# Changing a minibinder against a Sphingomonas chalcone isomerase domain-containing protein

The target is a chalcone isomerase domain-containing protein from Sphingomonas.

Target sequence: MLGLLIAASVAASNPGWAKFSRQTIGIGPTVTIGRFDEKGTKRSIHWFRFQEDVRVQKDKARTLWADSRNCPAVRTALDALSDVRFGVQAPPDRNDGPVVIQLDGVGYTFENRLAFGPGKEIVSIYARERSPLAIWIDATLDGLKPCWSETAPEQ

Starting minibinder: GRRRRRDEDEEEEEELDEDDREQIARLVEKIFSRLKKAKARGRLTEDKIEYTFEEAEKNFVKKYAKEIIKELKKRLKKLR

This is the structural model for those sequences.
Amino acid sequence: MLGLLIAASVAASNPGWAKFSRQTIGIGPTVTIGRFDEKGTKRSIHWFRFQEDVRVQKDKARTLWADSRNCPAVRTALDALSDVRFGVQAPPDRNDGPVVIQLDGVGYTFENRLAFGPGKEIVSIYARERSPLAIWIDATLDGLKPCWSETAPEQ
Amino acid sequence: GRRRRRDEDEEEEEELDEDDREQIARLVEKIFSRLKKAKARGRLTEDKIEYTFEEAEKNFVKKYAKEIIKELKKRLKKLR
Repeated sequence: MLGLLIAASVAASNPGWAKFSRQTIGIGPTVTIGRFDEKGTKRSIHWFRFQEDVRVQKDKARTLWADSRNCPAVRTALDALSDVRFGVQAPPDRNDGPVVIQLDGVGYTFENRLAFGPGKEIVSIYARERSPLAIWIDATLDGLKPCWSETAPEQ
Repeated sequence: GRRRRRDEDEEEEEELDEDDREQIARLVEKIFSRLKKAKARGRLTEDKIEYTFEEAEKNFVKKYAKEIIKELKKRLKKLR
């Protein structure tokens, strides 16, 4: 009876390999990016997990999912990510730590987790509005709008 | 009738329960901490305060936004 395994959904705590956020006034959603290999085809399935840490009504924090099987915007975003350029002429969008006193506008972050090694190495990037990273994050969130589902992807 | 109209048309503000108030307090602390730091550095303007209120209204349901803005206004007056 090997091979009669029940498919498991991606866990809400799965850290993925990257995370980004769009914040205004110190609050905003976080999106985690991960992947798994589909069992039947061994195809990489990419998923985005949207987590909102503030209540909208009396509901708890909202978690939504999109994955590359049903949402072409997932692959579009990942393809575009390789072309994101961090402005070397705009110091606030350099990865040199948080901007402590930025009040107006939208703040954008992107964190990339290293796949292995003994340390907890994370590359963190902060960027302002209109930076290449900000443009990518906004375009990605817009493109994913029709894709969000409350159901976690099945592996 | 008047009672029926109030029940149907009025978006009656539901009371905030204890969990709501705890969550609102945390949100207010996060938002106000940024405003206080900006004030200390001479970068807090009325435009930035208005922006903060507008964003709160955009990001939270009405009853949350109303209470958050109320608490922020109270704390900002004490900064002066």

The structures and effects on binding described here come from a structure prediction model, so they are presumably sensible guesses, but none is a measurement.

## Helix 1 and the binder's loops

The first variant, R41Y, is predicted to bind more weakly than the starting design. R41, in binder helix 1, rests against target I101. With tyrosine there, the model cannot place the binder reliably, so no new contacts are available to explain the loss.

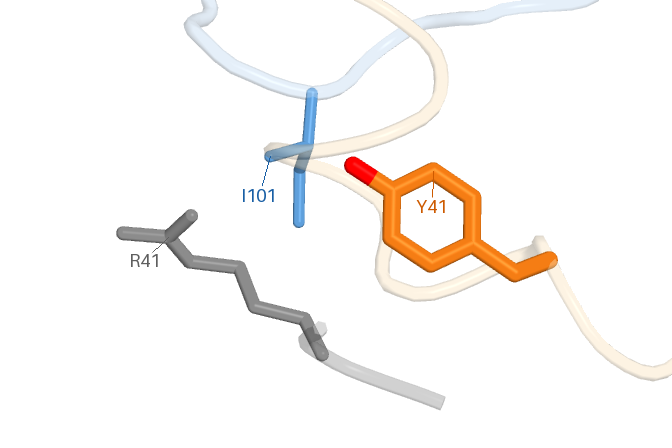
R41Y on the earlier design's pose near target I101, with the old side chain gray, the new one orange and the target blue. Each close-up shows one of several predicted models, with close polar atoms joined by dashes; the description keeps to bonds found in a majority of the models.

With I31R, predicted binding is weaker than for the start, which is still the running best. I31 makes a hydrophobic contact from helix 1 to target I25, and the variant has no dependable pose. Arginine probably suits this spot poorly because burying a charge against a hydrocarbon side chain is costly.

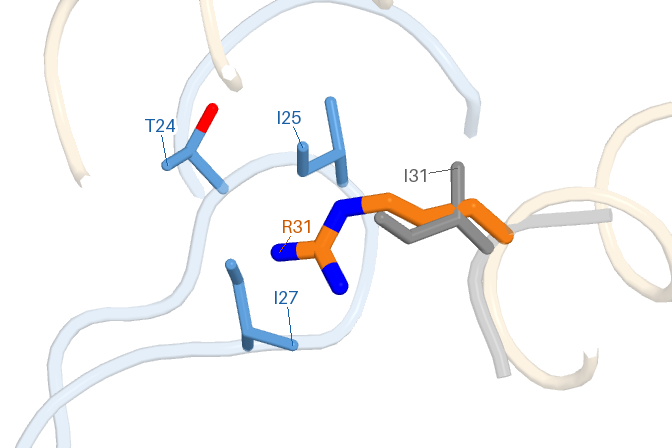
I31R on the earlier pose, with target T24, I25 and I27.

F60Y underperforms in silico. F60, in the loop after helix 2, lies against target I27 and V54, and the binder's placement becomes uncertain with tyrosine. The only addition is a hydroxyl group, which may lack room or a hydrogen-bond partner among these nonpolar residues.

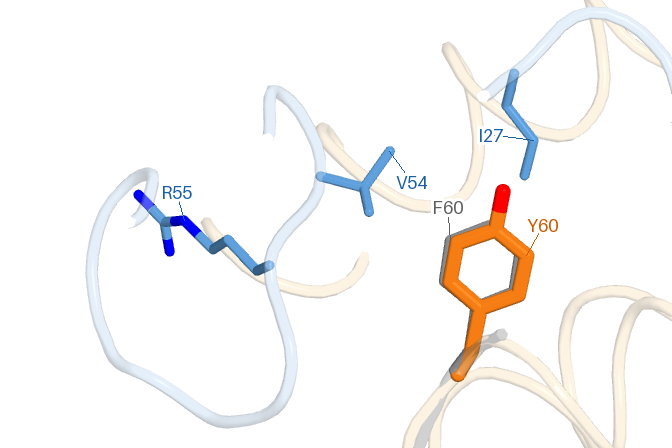
F60Y on the earlier pose, with target I27, V54 and R55.

A38I reduces predicted binding. The methyl group of A38, in helix 1, touches target L103, whereas the isoleucine variant yields no trustworthy complex. A larger hydrophobic residue helps only where there is space, and this branched one may crowd the leucine.

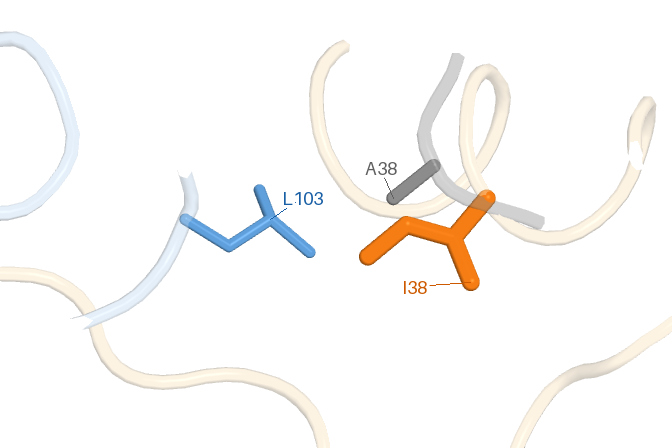
A38I on the earlier pose, beside target L103.

The pair E15D/F60T is predicted to bind more weakly, so the start remains the running best. Binder loop residue E15 has no lasting target contact, while F60 covers target I27 and V54. The variant has no reliable pose. Losing the aromatic ring is the likelier cause, though neither change is tested alone.

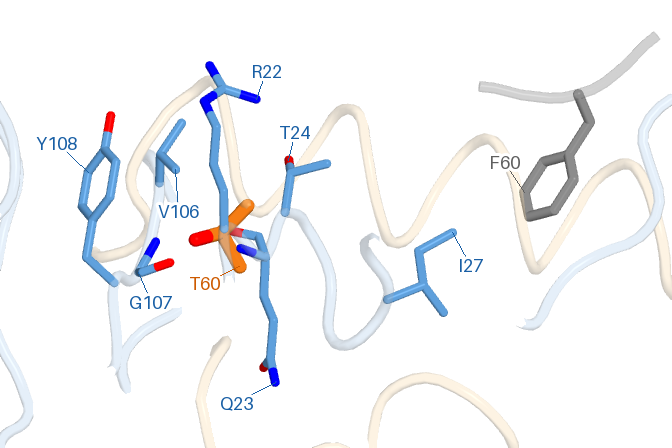
F60T on the earlier pose, with target residues including T24, I27 and Y108.

## Helix 2 and the contacts around it

N59M is predicted to bind more tightly and becomes the running best. At the end of helix 2, N59 only grazes target T24 and I27. Methionine settles against both and reaches target I25 as well. Its flexible, nonpolar chain appears to cover this patch better than a short amide, enough to outweigh the loss of a hydrogen bond between binder Y51 and target T24.

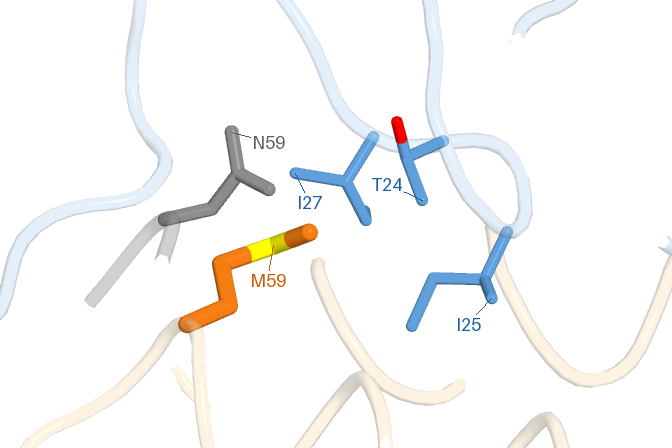
N59M with target T24, I25 and I27.

Q23N/R43Q outperforms the running best in silico, and both changes are carried forward. In helix 1, Q23 brushes target D53 and R55, and N23 makes similarly faint contact with target V54 and R55. In the loop after that helix, R43 hardly reaches target V99 and V100, but Q43 leans on V100 and hydrogen-bonds to the backbone of target V99 and I101.

A glutamine amide can both donate and accept hydrogen bonds, which suits exposed backbone in a target loop. That is a plausible source of the gain, but the two changes arrive together and the credit cannot be divided.

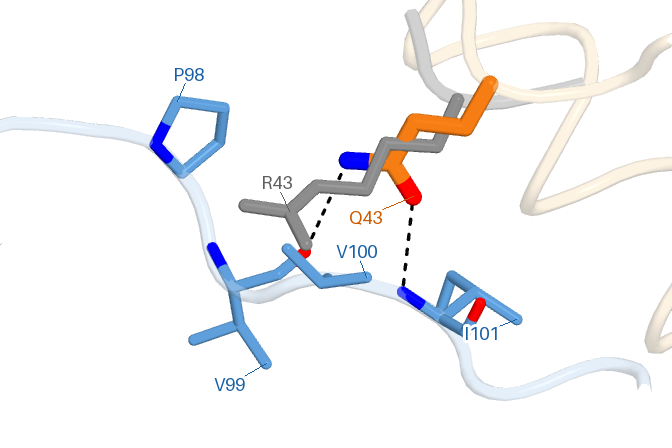
R43Q with target P98, V99, V100 and I101.

For D20N/Y51L, predicted binding is much weaker. D20, in helix 1, forms a salt bridge with target K58. Y51, in helix 2, lies across target I25, L103 and D104 and hydrogen-bonds to the backbone of target G105. The variant gives up both the negative charge and the hydroxyl-bearing ring, and the model finds no convincing pose. Either loss could be responsible.

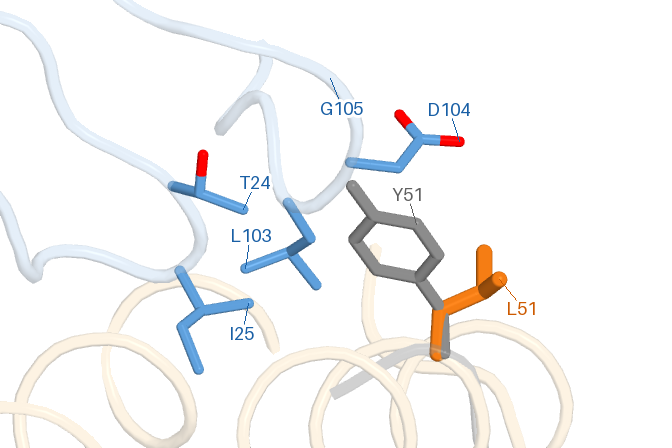
Y51L on the earlier pose, with target T24, I25, L103, D104 and G105.

## The side facing target D53 to K58

L27A improves predicted binding and joins N59M/Q23N/R43Q in the running best. Binder L27, in helix 1, touches target I27 and V54, while alanine keeps only the contact with V54. Elsewhere, binder R26 gains a hydrogen bond to the backbone of target D53, and binder M59 now reaches target V56.

The smaller residue may let the surfaces settle together more closely. This seems to be worth a possible cost, since binder R26 also comes near the like charge of target R62. A change can matter mostly through what it lets its neighbors do.

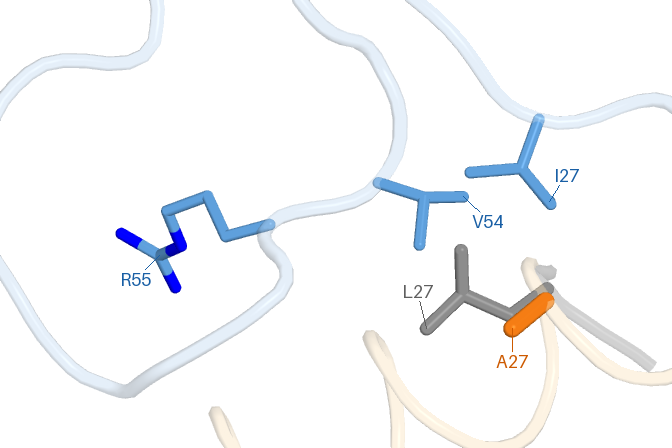
L27A with target I27, V54 and R55.

With V61E, predicted binding is essentially unchanged, and the change is not kept. Binder loop residue V61 makes a backbone-to-backbone hydrogen bond with target V56 and rests against target Q57. Glutamate preserves both and adds a hydrogen bond to the backbone of target K58, while binder Y64 gains one to target R55. These additions may be worth little because exposed polar groups already bond well with water.

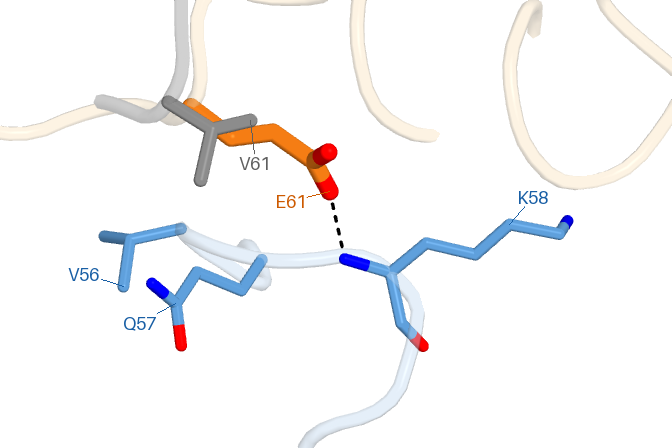
V61E with target V56, Q57 and K58.

A25L performs about as well as the running best in silico and is set aside. Neither alanine nor leucine at this helix 1 position keeps in contact with the target, so the added hydrophobic surface presumably has nothing there to cover.

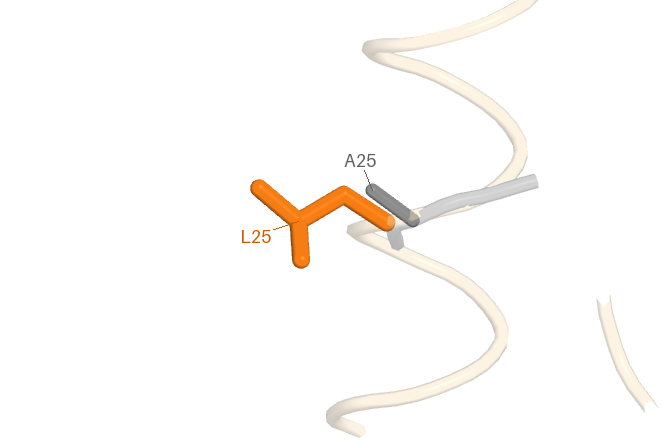
A25L, with no target residue close enough to be drawn.

K30R/V61E leaves predicted binding about the same, and neither change is retained. K30, in helix 1, forms a salt bridge with target D53 and lies along target I27, D53 and V54. Arginine keeps the bridge and the I27 contact but loses the other packing. E61 makes the same contacts as it does alone.

Elsewhere, binder D19 gains a salt bridge with target R62, and binder A27 loses touch with target V54. Since V61E alone is neutral, either positive residue appears acceptable at position 30.

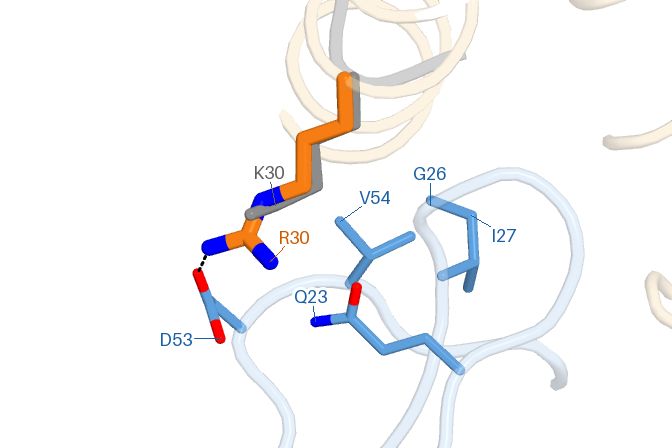
K30R with target residues including I27, D53 and V54.

## The edge at target V99 and I101

R41Y, now made in the running best, leaves predicted binding roughly unchanged and is not adopted. Tyrosine retains arginine's contact with target I101 and extends to target V99, while binder R26 comes close to the like-charged target R55.

The same change lowers predicted binding in the starting design, so its effect depends on the rest of the binder. Perhaps the added contacts now hold the pose firmly enough to tolerate it. In neither setting is the ring an advantage.

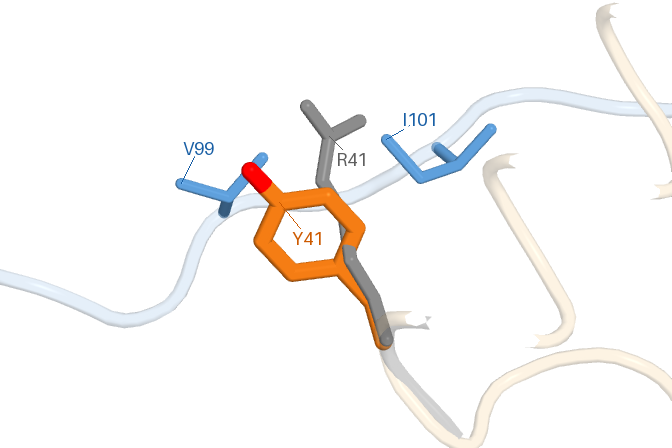
R41Y with target V99 and I101.

## Both sides of the target's R55 to K58 stretch

D17R is predicted to bind far more weakly. D17, in the loop before helix 1, forms a salt bridge with target K58, and after the change the model cannot settle on a binding position. Arginine removes the attraction and probably adds repulsion from the lysine.

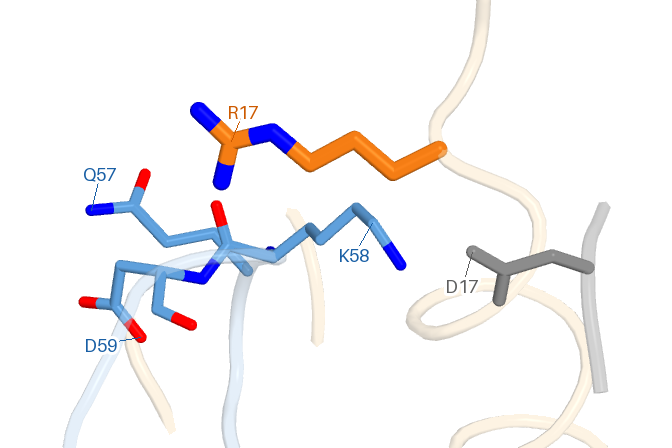
D17R on the earlier pose, with target Q57, K58 and D59.

Predicted binding is sharply reduced by Y64N. The ring of Y64, in helix 3, lies against target V56 and Q57, and the variant's pose is unreliable. Asparagine is probably too short and polar to replace that broad contact.

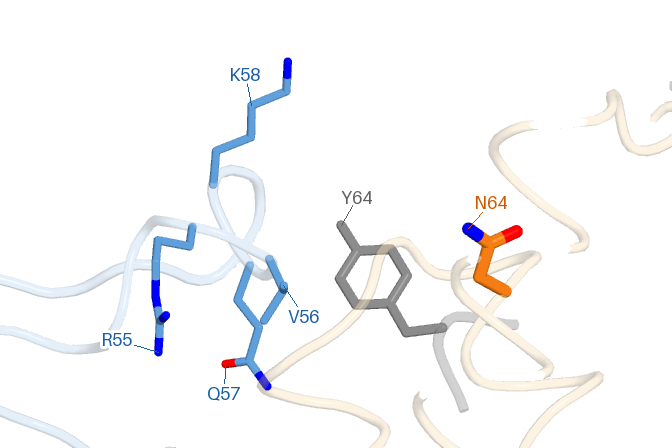
Y64N with target R55, V56, Q57 and K58.

N23D/F60W underperforms by a wide margin in silico. In the running best, N23 now sits against target V54 and R55 and hydrogen-bonds to the R55 backbone, while F60 touches target I27, V54, R55 and V56. No credible pose emerges for the variant.

Aspartate lacks the amide's hydrogen-bond donor, and tryptophan may be too large, but the effects cannot be separated. Every variant that replaces F60 does worse, which is consistent with a close fit for phenylalanine, although only F60Y tests the position alone.

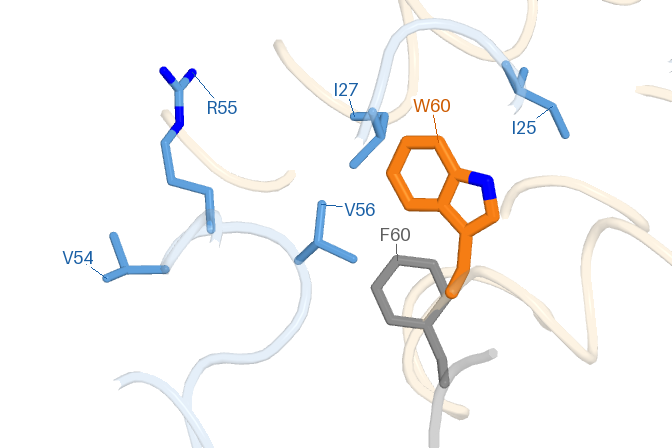
F60W with target I25, I27, V54, R55 and V56.

With D17S, predicted binding is far weaker. The salt bridge from binder D17 to target K58 disappears, serine makes no persistent target contact, and binder F60 loses its contact with target R55. Serine is small and neutral, so repulsion or bulk is an unlikely explanation. Together with D17R, this suggests that the negative charge itself matters.

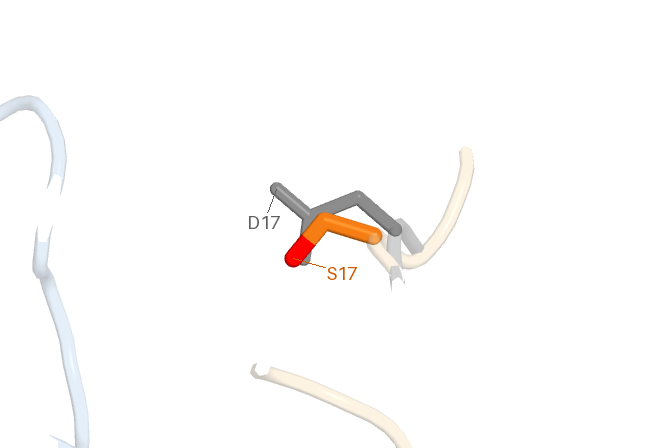
D17S with the old binder laid onto the new pose and no target residue close enough to be drawn.

## The whole interface

The best design overall carries Q23N/L27A/R43Q/N59M. It is predicted to bind much more tightly than the start, and its interface is modelled with confidence.

Final sequence: GRRRRRDEDEEEEEELDEDDRENIARAVEKIFSRLKKAKARGQLTEDKIEYTFEEAEKMFVKKYAKEIIKELKKRLKKLR

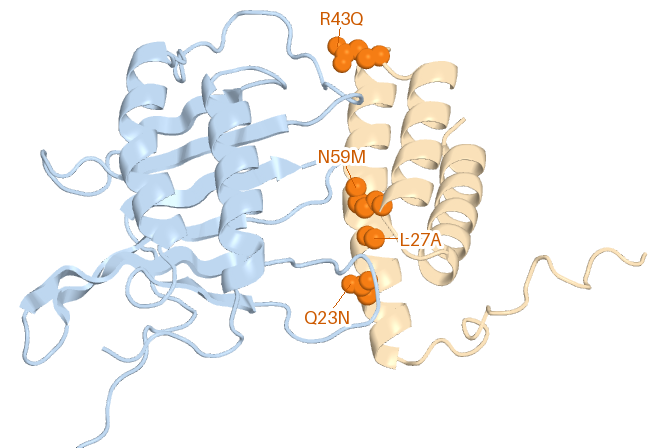
The final complex, with the target pale blue, the binder pale orange and the side chains that differ from the start as orange spheres.

## What this target wants from a binder

The predictions favor well-fitted hydrophobic cover over the target's loops at I25, I27, V54 and V56. The binder supplies it with I31, a flexible methionine at 59, phenylalanine at 60 and the ring of Y64. Small residues are preferred at binder position 27, against target V54, and at 38, against target L103. Binder L35 and Y51 also cover target L103, though neither is tested alone.

Around this core, the predictions favor matching charges. The clearest case is an acid at binder position 17 for target K58, which binder D20 also engages. Binder D19 pairs with target R55, K48 with target D104, and lysine or arginine at 30 with target D53. The amides at binder positions 23 and 43, favored as a pair, bond to the target backbone at R55 and at V99 and I101. Binder position 61 contributes a backbone hydrogen bond with either valine or glutamate.

The predictions argue against putting a charge at binder position 31, adding bulk at 27 or 38, replacing F60, shrinking Y64 or removing the acid at 17. Extra contacts at positions 41 and 61, and a larger side chain at 25, bring no predicted gain.